Side-chain edits in a minibinder directed at ribonuclease VapC

Target, ribonuclease VapC from Streptomycetaceae: MIYLLDTNVVSEITTRPKPAPAVVAWARSVPSTGLYLSVITIAEIEAGIAATPDLVRRAVFERALESIRVDYSDRIAAVGEQEALAYLALHRKLKSTGTSIDPPDALIAATALANGWTLVSRNVKHLARTGALLLNPWEYEG

Starting minibinder, 75 residues: MKKVSRTIFLLIILHGLEYIASSSSDSPFDPEDDDPSSEEKIEYWMKIIAYVLGITKEELKKLVKKFAKLFKKLN

In silico complex, binder last:
Amino acid sequence: MIYLLDTNVVSEITTRPKPAPAVVAWARSVPSTGLYLSVITIAEIEAGIAATPDLVRRAVFERALESIRVDYSDRIAAVGEQEALAYLALHRKLKSTGTSIDPPDALIAATALANGWTLVSRNVKHLARTGALLLNPWEYEG
Amino acid sequence: MKKVSRTIFLLIILHGLEYIASSSSDSPFDPEDDDPSSEEKIEYWMKIIAYVLGITKEELKKLVKKFAKLFKKLN
């Protein structure tokens, strides 16, 4: 079983001093080899670091990102042709139903759809219209 | 930037920019006005895409401008 973590889940696991116990318990219940990130998530973390003016906080986030790159070095999903085509199909579907999902989130959801992976997110209600398989680790009963 | 053709990736960019620029909330309420504006969402999306492509934001803007007319013909 492969789980694609959205950016908020990655931040919860890696940068929060006191992460939600349910999220920690869920992450420990899954083999680390089944936990994947999108390249979009990496870009979002980089953008957040660039927007952080406090040098001490920026250094903490930069160290966290380096750990993420090392730990997930072979499990960062690229945007390939199948992901791109899934995104275009998803975009058309969401537009036709009047559903508003920001493009970074839609591209991450399209990555999960194209690969048959479960998208792990706090915001499963918002993402339900994508048709992706969803899991909210904040609701984990472990 | 290897697994996807440049054309398909630029279509993703143009669809995302169109979606952000055209998005009108259907919500009858706006209980808090701390949501990013369309301009801020566009700027954020452009930053993300430039990072993924390994190019500057100026280079990305040139690519988007080149494809803008072709994209309008898709709908």

The site is a largely helical surface met by two binder helices. The first lies along target Val79, Glu81, Ala84, Tyr87, Leu88, His91 and Lys95, and reaches the target loop at Ser100 and Ile101. The second covers target Val39 to Ala47 and also meets target Arg69, Asp102, Pro103 and Pro104. Nonpolar patches thus sit close to charged groups.

All structures and binding effects described here are predicted by a model, and none is an experimental observation. Each variant is made from, and compared with, the working design, meaning the best design so far. Edits and unqualified residue names refer to the binder, while target residues are identified as such.

(1) The edits p.Tyr44Thr and p.Ile48Glu alter the second helix, where Tyr44 hydrogen-bonds to target Glu44 and Ile48 rests against target Ile40, Ala43 and Glu44. The variant is predicted to bind more weakly and is not kept. It cannot be placed reliably on the target. A carboxylate facing nonpolar and acidic residues is a plausible liability, although the removal of the tyrosine may also matter.

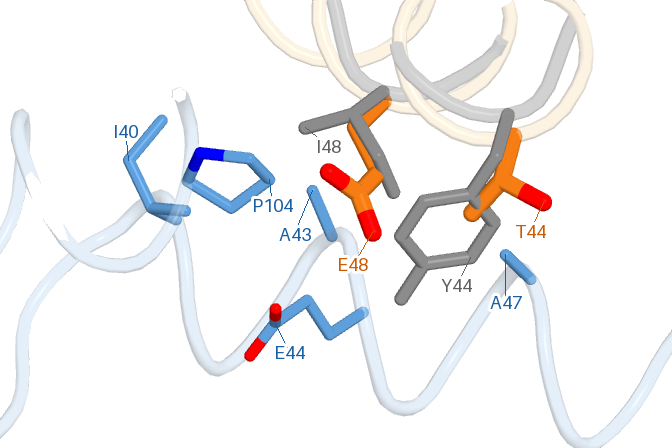
The edits p.Ile48Glu and p.Tyr44Thr, with old side chains in gray, new ones in orange, and target Ile40, Ala43, Glu44, Ala47 and Pro104 in blue. Throughout, dashed lines are the polar contacts of just the one model drawn; the description keeps to bonds found in a majority of the models.

(2) Two lysines change in p.Lys3Gln and p.Lys41Thr. Lys3 has no persistent partner, whereas Lys41 forms a salt bridge with target Asp102. Together the edits are predicted to impair binding, and the starting design stays. The bound arrangement is uncertain, but loss of the charge opposite the aspartate is the likelier cause.

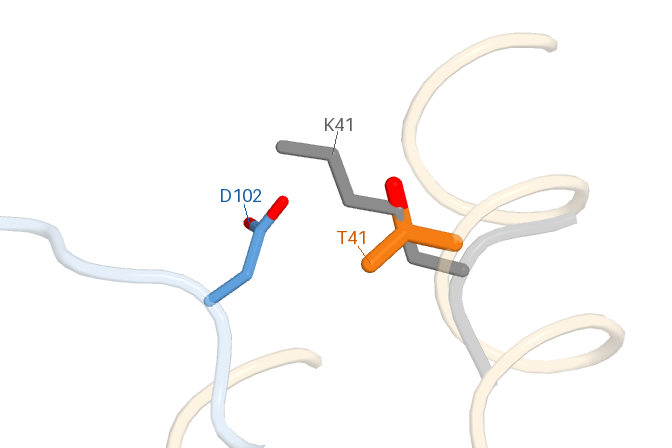
The edit p.Lys41Thr beside target Asp102.

(3) This variant combines p.Lys3Leu, at the same unengaged loop position, with p.Ile8Val, where isoleucine lies against target Glu81. Predicted binding is essentially unchanged, and neither edit is adopted. Leu3 finds no lasting partner and Val8 only grazes target Ala84, suggesting that the original isoleucine contributes little more than a valine does.

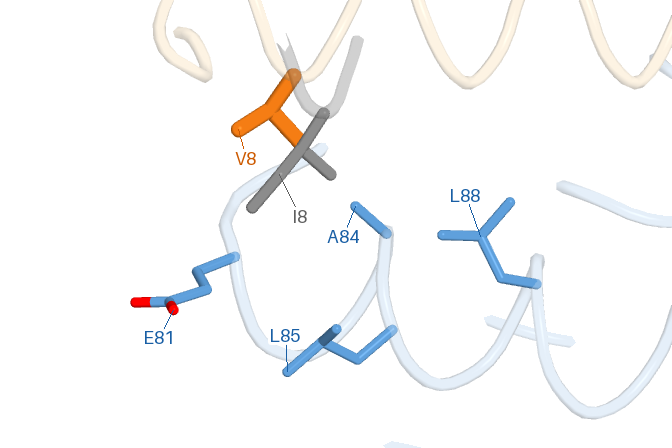
The edit p.Ile8Val with target Glu81, Ala84, Leu85 and Leu88.

(4) Adjacent residues change in p.Tyr51Asn and p.Val52Ile. Tyr51 covers target Ile42, Ala43 and Glu46 and hydrogen-bonds to target Arg69, while Val52 touches target Val39. The pair is predicted to destabilize the complex and is dropped. No dependable structure emerges. Asparagine may suit this partly nonpolar helical contact poorly, or the larger isoleucine may crowd its surroundings.

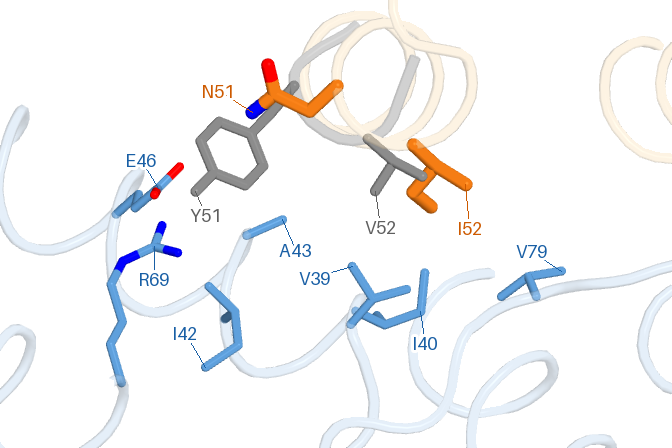
The edits p.Tyr51Asn and p.Val52Ile facing target Val39, Ile42, Ala43, Glu46 and Arg69.

(5) The edit p.Val4Pro replaces a loop residue that brushes target Val79 and Glu81, and p.Ile12Val shortens a side chain seated on target Ala84, Tyr87 and Leu88. This variant is predicted to bind more tightly and becomes the working design. Pro4 settles against target Gly80 and Glu81, and Val12 keeps the isoleucine's partners. Proline may hold the loop in a useful shape, though the two effects are not separated here.

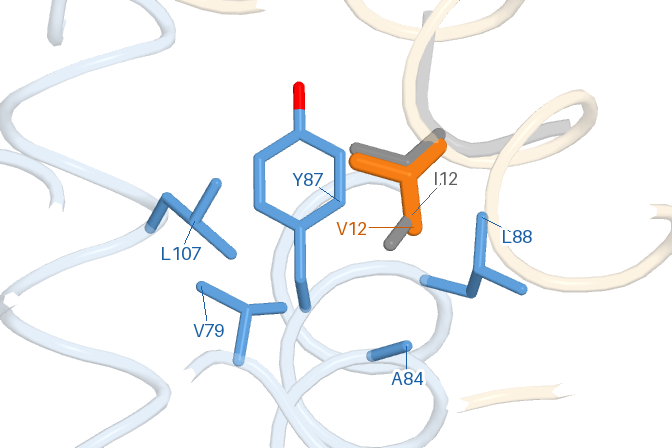
The edit p.Ile12Val among target Val79, Ala84, Tyr87, Leu88 and Leu107.

(6) In p.Ile8Leu and p.Glu43Asp, the outgoing Ile8 touches target Glu81 and Leu85, while Glu43 makes no stable contact. The edits are predicted to improve binding, and both are carried forward. Leu8 additionally reaches target Ala84 and Asp43 remains unengaged, although Pro4 loses target Glu81 and Lys47 loses target Ala47. Leucine branches farther from the backbone and favors helices, so it may fit better, but a contribution from Asp43 is not excluded.

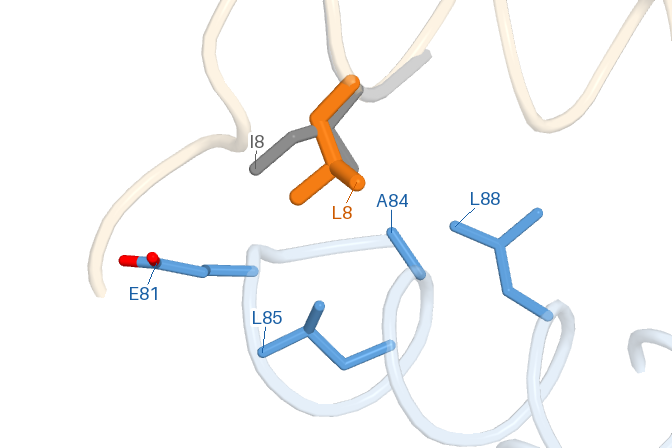
The edit p.Ile8Leu with target Glu81, Ala84, Leu85 and Leu88.

(7) The single edit p.Val52Leu enlarges the residue resting on target Val39. It is predicted to diminish binding, so valine stays. Leu52 touches target Val39 and Ala43, but Phe9 loses its contact with target Val79. The extra bulk may gain local contact at the expense of the seating of the first helix.

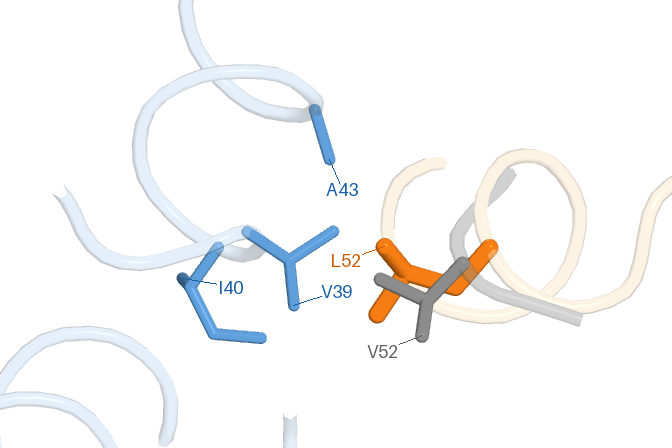
The edit p.Val52Leu near target Val39, Ile40 and Ala43.

(8) With p.Pro4Val, the proline lying on target Gly80 reverts to the starting residue. The revertant is predicted to bind more weakly, and Pro4 is retained. Val4 touches both target Gly80 and Glu81, so the contacts do not explain the decline. This isolates a benefit of proline in the working design, probably through its restraint of the backbone.

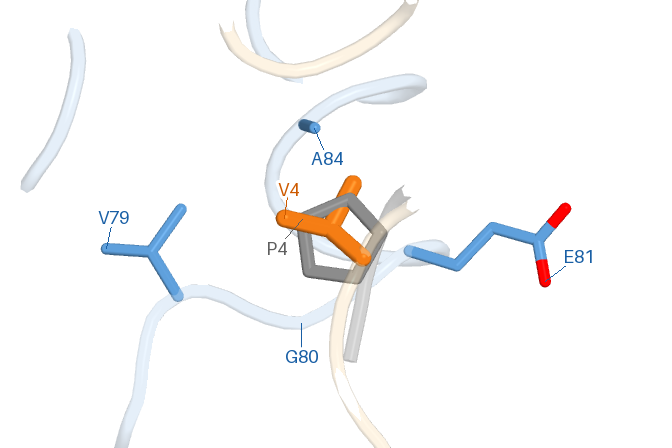
The edit p.Pro4Val beside target Val79, Gly80, Glu81 and Ala84.

(9) The edits p.Glu18Val and p.Tyr19Phe fall late in the first helix. Glu18 forms a salt bridge with target Lys95, and Tyr19 lies against target His91, Ser100, Ile101 and Pro103 while hydrogen-bonding to the target Ile101 backbone. The combination is predicted to impair binding severely and is discarded. Its placement is unresolved, but neither new side chain can make the polar interaction it replaces, and either loss could be responsible.

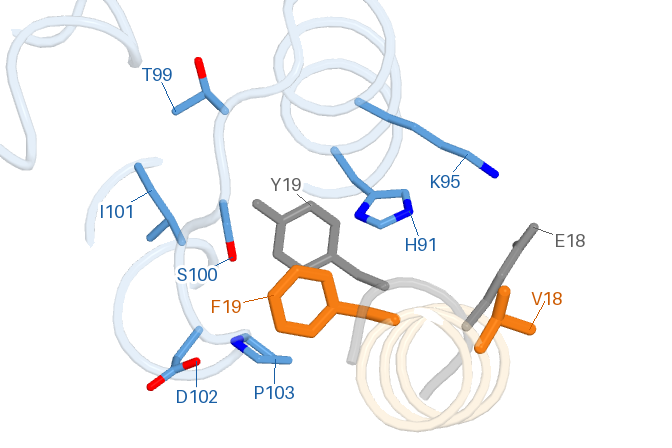
The edits p.Tyr19Phe and p.Glu18Val with target His91, Lys95 and Thr99 through Pro103.

(10) Here p.Phe9Thr accompanies p.Gly16Tyr. Phe9 contacts target Val79, and the Gly16 backbone hydrogen-bonds to target Tyr87. The variant is predicted to bind far more weakly and is set aside. Without a trustworthy structure, one can only infer that a ring at position 16 obstructs a close approach, that threonine covers the target valine poorly, or both.

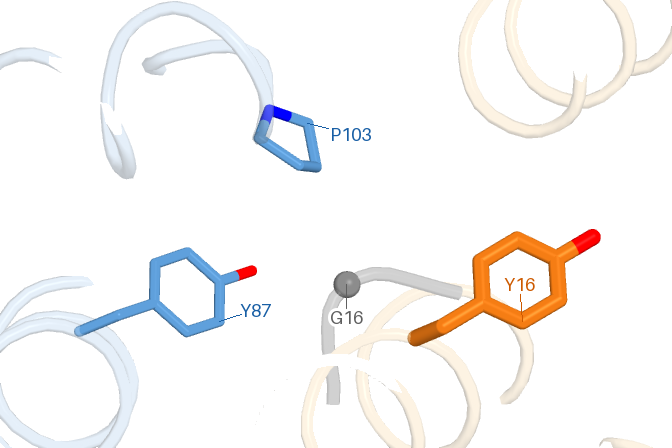
The edit p.Gly16Tyr, laid onto the earlier design's pose, with target Tyr87 and Pro103.

(11) The edit p.His15Ala replaces a residue that touches target Leu88 and His91 and hydrogen-bonds to the latter through its backbone. Alanine is predicted to stabilize the complex and enters the working design. Ala15 still meets target His91, which now hydrogen-bonds to Glu18, and Lys2 and Pro4 gain contact with target Glu81. A compact, helix-favoring residue probably lets the whole helix seat better.

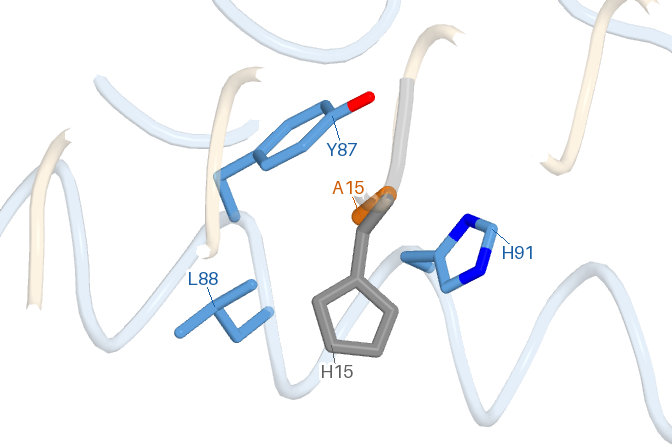
The edit p.His15Ala opposite target Tyr87, Leu88 and His91.

(12) In p.Leu8Lys and p.Ala15Gly, the leucine on target Glu81, Ala84 and Leu85 changes along with the alanine on target His91. These edits are predicted to diminish binding sharply, and neither is kept. The model gives no reliable arrangement. Lysine brings charge to a partly nonpolar patch and glycine tends to loosen helices, so both may contribute.

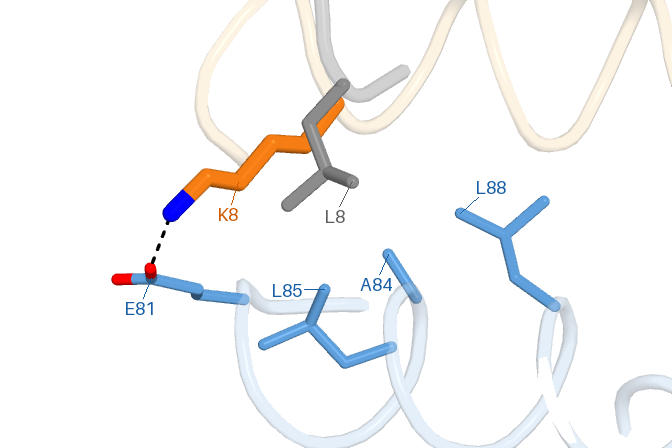
The edit p.Leu8Lys with target Glu81, Ala84, Leu85 and Leu88.

(13) This variant carries p.Pro4His and p.Trp45Met. Pro4 lies on target Gly80 and Glu81, and Trp45 spans target Pro103, Pro104 and Leu107. The pair is predicted to destabilize the complex greatly and is rejected. His4 has no lasting contact, and Met45 reaches only target Pro103. Lys2 loses its packing and backbone hydrogen bond with target Glu81, and Glu18 its hydrogen bond to target His91. A released amino terminus and the missing indole surface are both plausible causes.

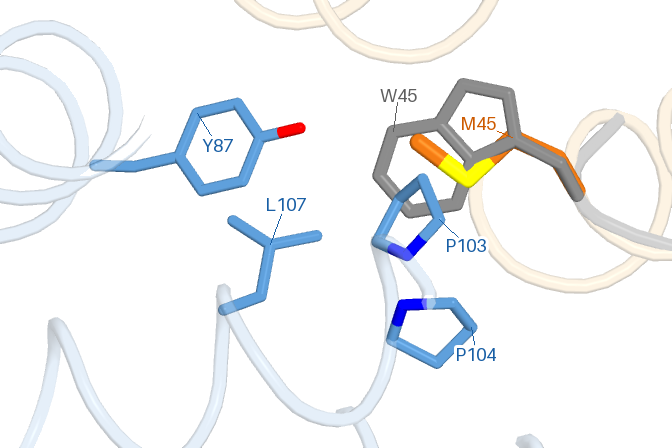
The edit p.Trp45Met near target Tyr87, Pro103, Pro104 and Leu107.

(14) The edits p.Leu8Phe and p.Tyr51Asp involve both helices. Leu8 meets target Glu81, Ala84 and Leu85, while Tyr51 meets target Ile42, Ala43, Glu46 and Arg69. The variant is predicted to bind much more weakly, leaving the working design as it is. Its contacts cannot be assigned with confidence. Aspartate may be repelled by target Glu46, and phenylalanine may be too bulky for position 8.

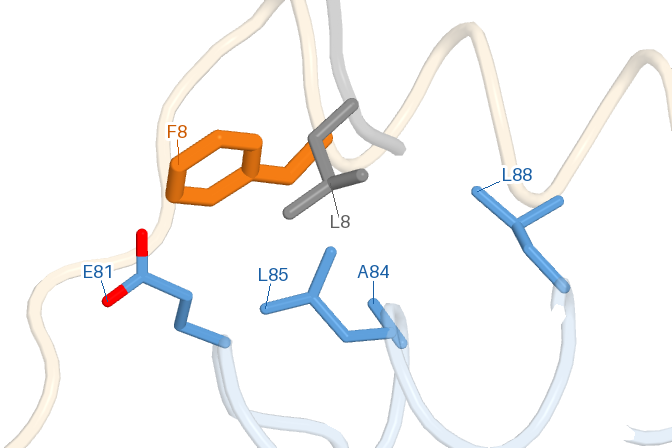
The edit p.Leu8Phe, laid onto the earlier design's pose, with target Glu81, Ala84, Leu85 and Leu88.

(15) Now p.Pro4His is paired with p.Ala15Trp, replacing the proline on target Gly80 and Glu81 and the alanine on target His91. This is predicted to impair binding strongly and is not adopted. Trp15 touches target Leu88 and His91, but Leu8 loses target Ala84, as though the large ring lifts the helix. As in variant 13, His4 is unengaged and Lys2 lets go of target Glu81, so the shared histidine may also be responsible.

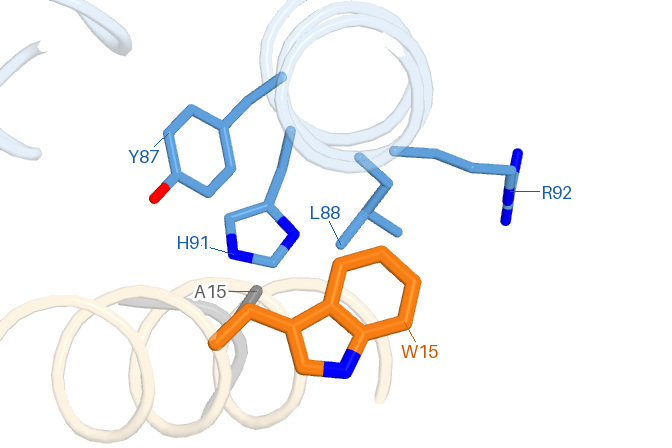
The edit p.Ala15Trp opposite target Tyr87, Leu88, His91 and Arg92.

(16) The amino terminus changes in p.Met1Ser and p.Lys2Arg. Met1 touches target Ala78, and Lys2 engages target Glu81 through packing, a salt bridge and a hydrogen bond between backbones. The edits are predicted to boost binding, and both join the working design. Ser1 lies against target Gln82, while Arg2 retains only the backbone hydrogen bond. These contacts do not readily explain the gain, but they suggest that the salt bridge is dispensable.

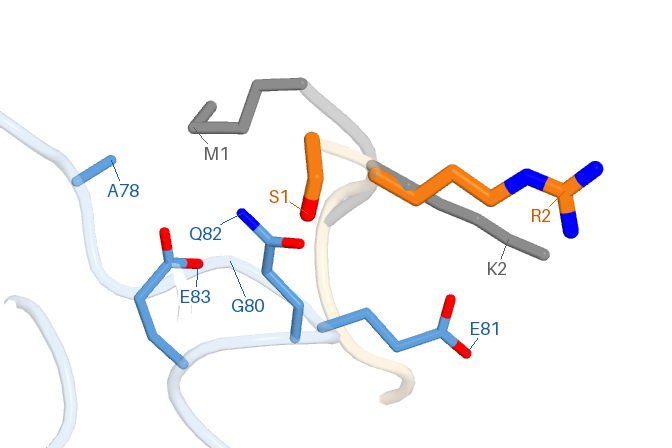
The edits p.Met1Ser and p.Lys2Arg beside target Ala78 and Gly80 through Glu83.

(17) The edit p.Asp26Arg reverses the charge of a loop residue with no regular partner, and p.Tyr51Val replaces the tyrosine contacting target Ile42, Ala43, Glu46 and Arg69. Binding is predicted to stay about the same, and the edits are not taken up. Arg26 is unengaged, Val51 touches target Ala43 and Glu46, and Tyr19 loses contact with target Asp102. A smaller nonpolar residue may therefore suffice at position 51, without the hydrogen bond to target Arg69, unless Arg26 masks a loss.

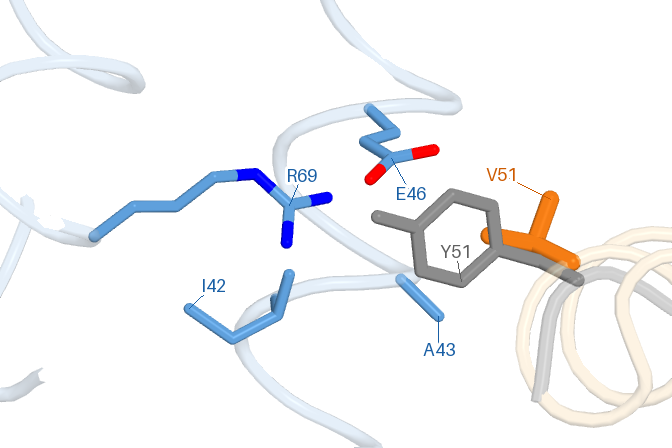
The edit p.Tyr51Val facing target Ile42, Ala43, Glu46 and Arg69.

(18) The same loop edit, p.Asp26Arg, is combined with p.Tyr44Arg, where tyrosine hydrogen-bonds to target Glu44 and rests on target Pro104. The variant is predicted to bind more weakly and is dropped. Arg26 again has no partner and Arg44 only skims target Glu44, although Ile48 gains target Pro104. Comparison with variant 17 points to position 44, where a complementary charge apparently cannot replace the ring and its hydroxyl.

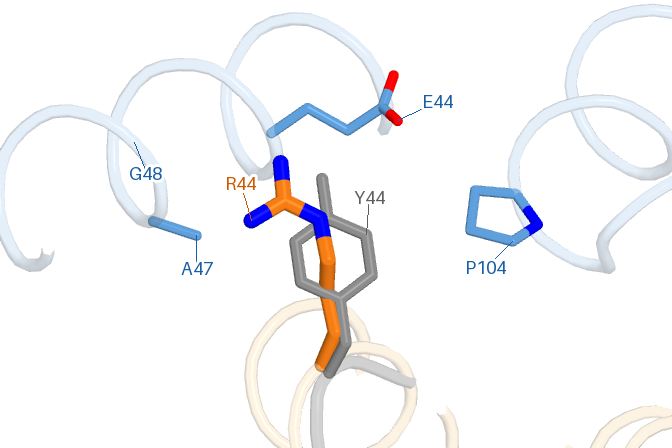
The edit p.Tyr44Arg with target Glu44, Ala47, Gly48 and Pro104.

(19) The edits p.Ser5Thr and p.Asp26Arg both affect loop residues lacking sustained target contact. They are predicted to leave binding much as it is, and the working design stands. Neither new side chain engages the target, which probably accounts for the lack of effect.

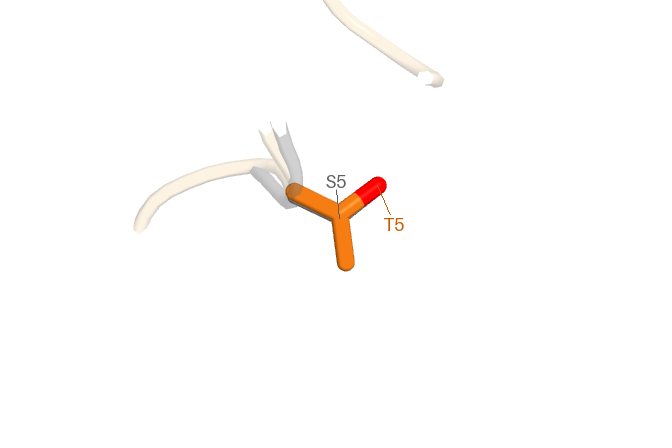
The edit p.Ser5Thr, with no target residue close enough to be drawn.

The best design overall is variant 16, which carries p.Met1Ser, p.Lys2Arg, p.Val4Pro, p.Ile8Leu, p.Ile12Val, p.His15Ala and p.Glu43Asp. It is predicted to bind far more tightly than the starting design, and its interface is modelled with confidence.

Final sequence: SRKPSRTLFLLVILAGLEYIASSSSDSPFDPEDDDPSSEEKIDYWMKIIAYVLGITKEELKKLVKKFAKLFKKLN

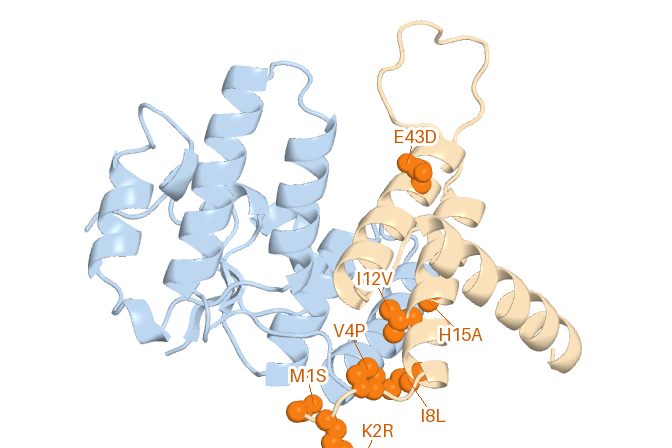
The whole final complex, with the target in pale blue, the binder in pale orange, and side chains that differ from the start as orange spheres.

Against this target, the predictions favor an amino terminus held close to the surface, with Pro4 on target Gly80 and the backbone of residue 2 bonded to that of target Glu81. Along the first helix they favor small to medium nonpolar residues: Leu8 and Val12 over the patch formed by target Ala84, Leu85, Tyr87 and Leu88, and Ala15 opposite target His91. Phe9 and Gly16 are best retained, as are Glu18 and Tyr19, whose polar groups reach target Lys95 and the target Ile101 backbone, although these four are tested only in pairs.

On the second helix, the predictions favor a positive Lys41 for target Asp102, aromatic Tyr44 and Trp45 around target Pro103 and Pro104, and nonpolar Ile48 and Val52 by target Ile40 and Val39. Position 51 appears to accept tyrosine or valine.

The clearest residues to avoid, each isolated by a single edit, are valine at 4, histidine at 15 and leucine at 52. Paired edits argue more tentatively against histidine at 4, charge at 8 or 48, asparagine or aspartate at 51, glycine at 15, and large rings at 8, 15 or 16. Overall, the predictions favor side chains sized to let both helices lie against the target, even where a larger residue would touch more of it locally.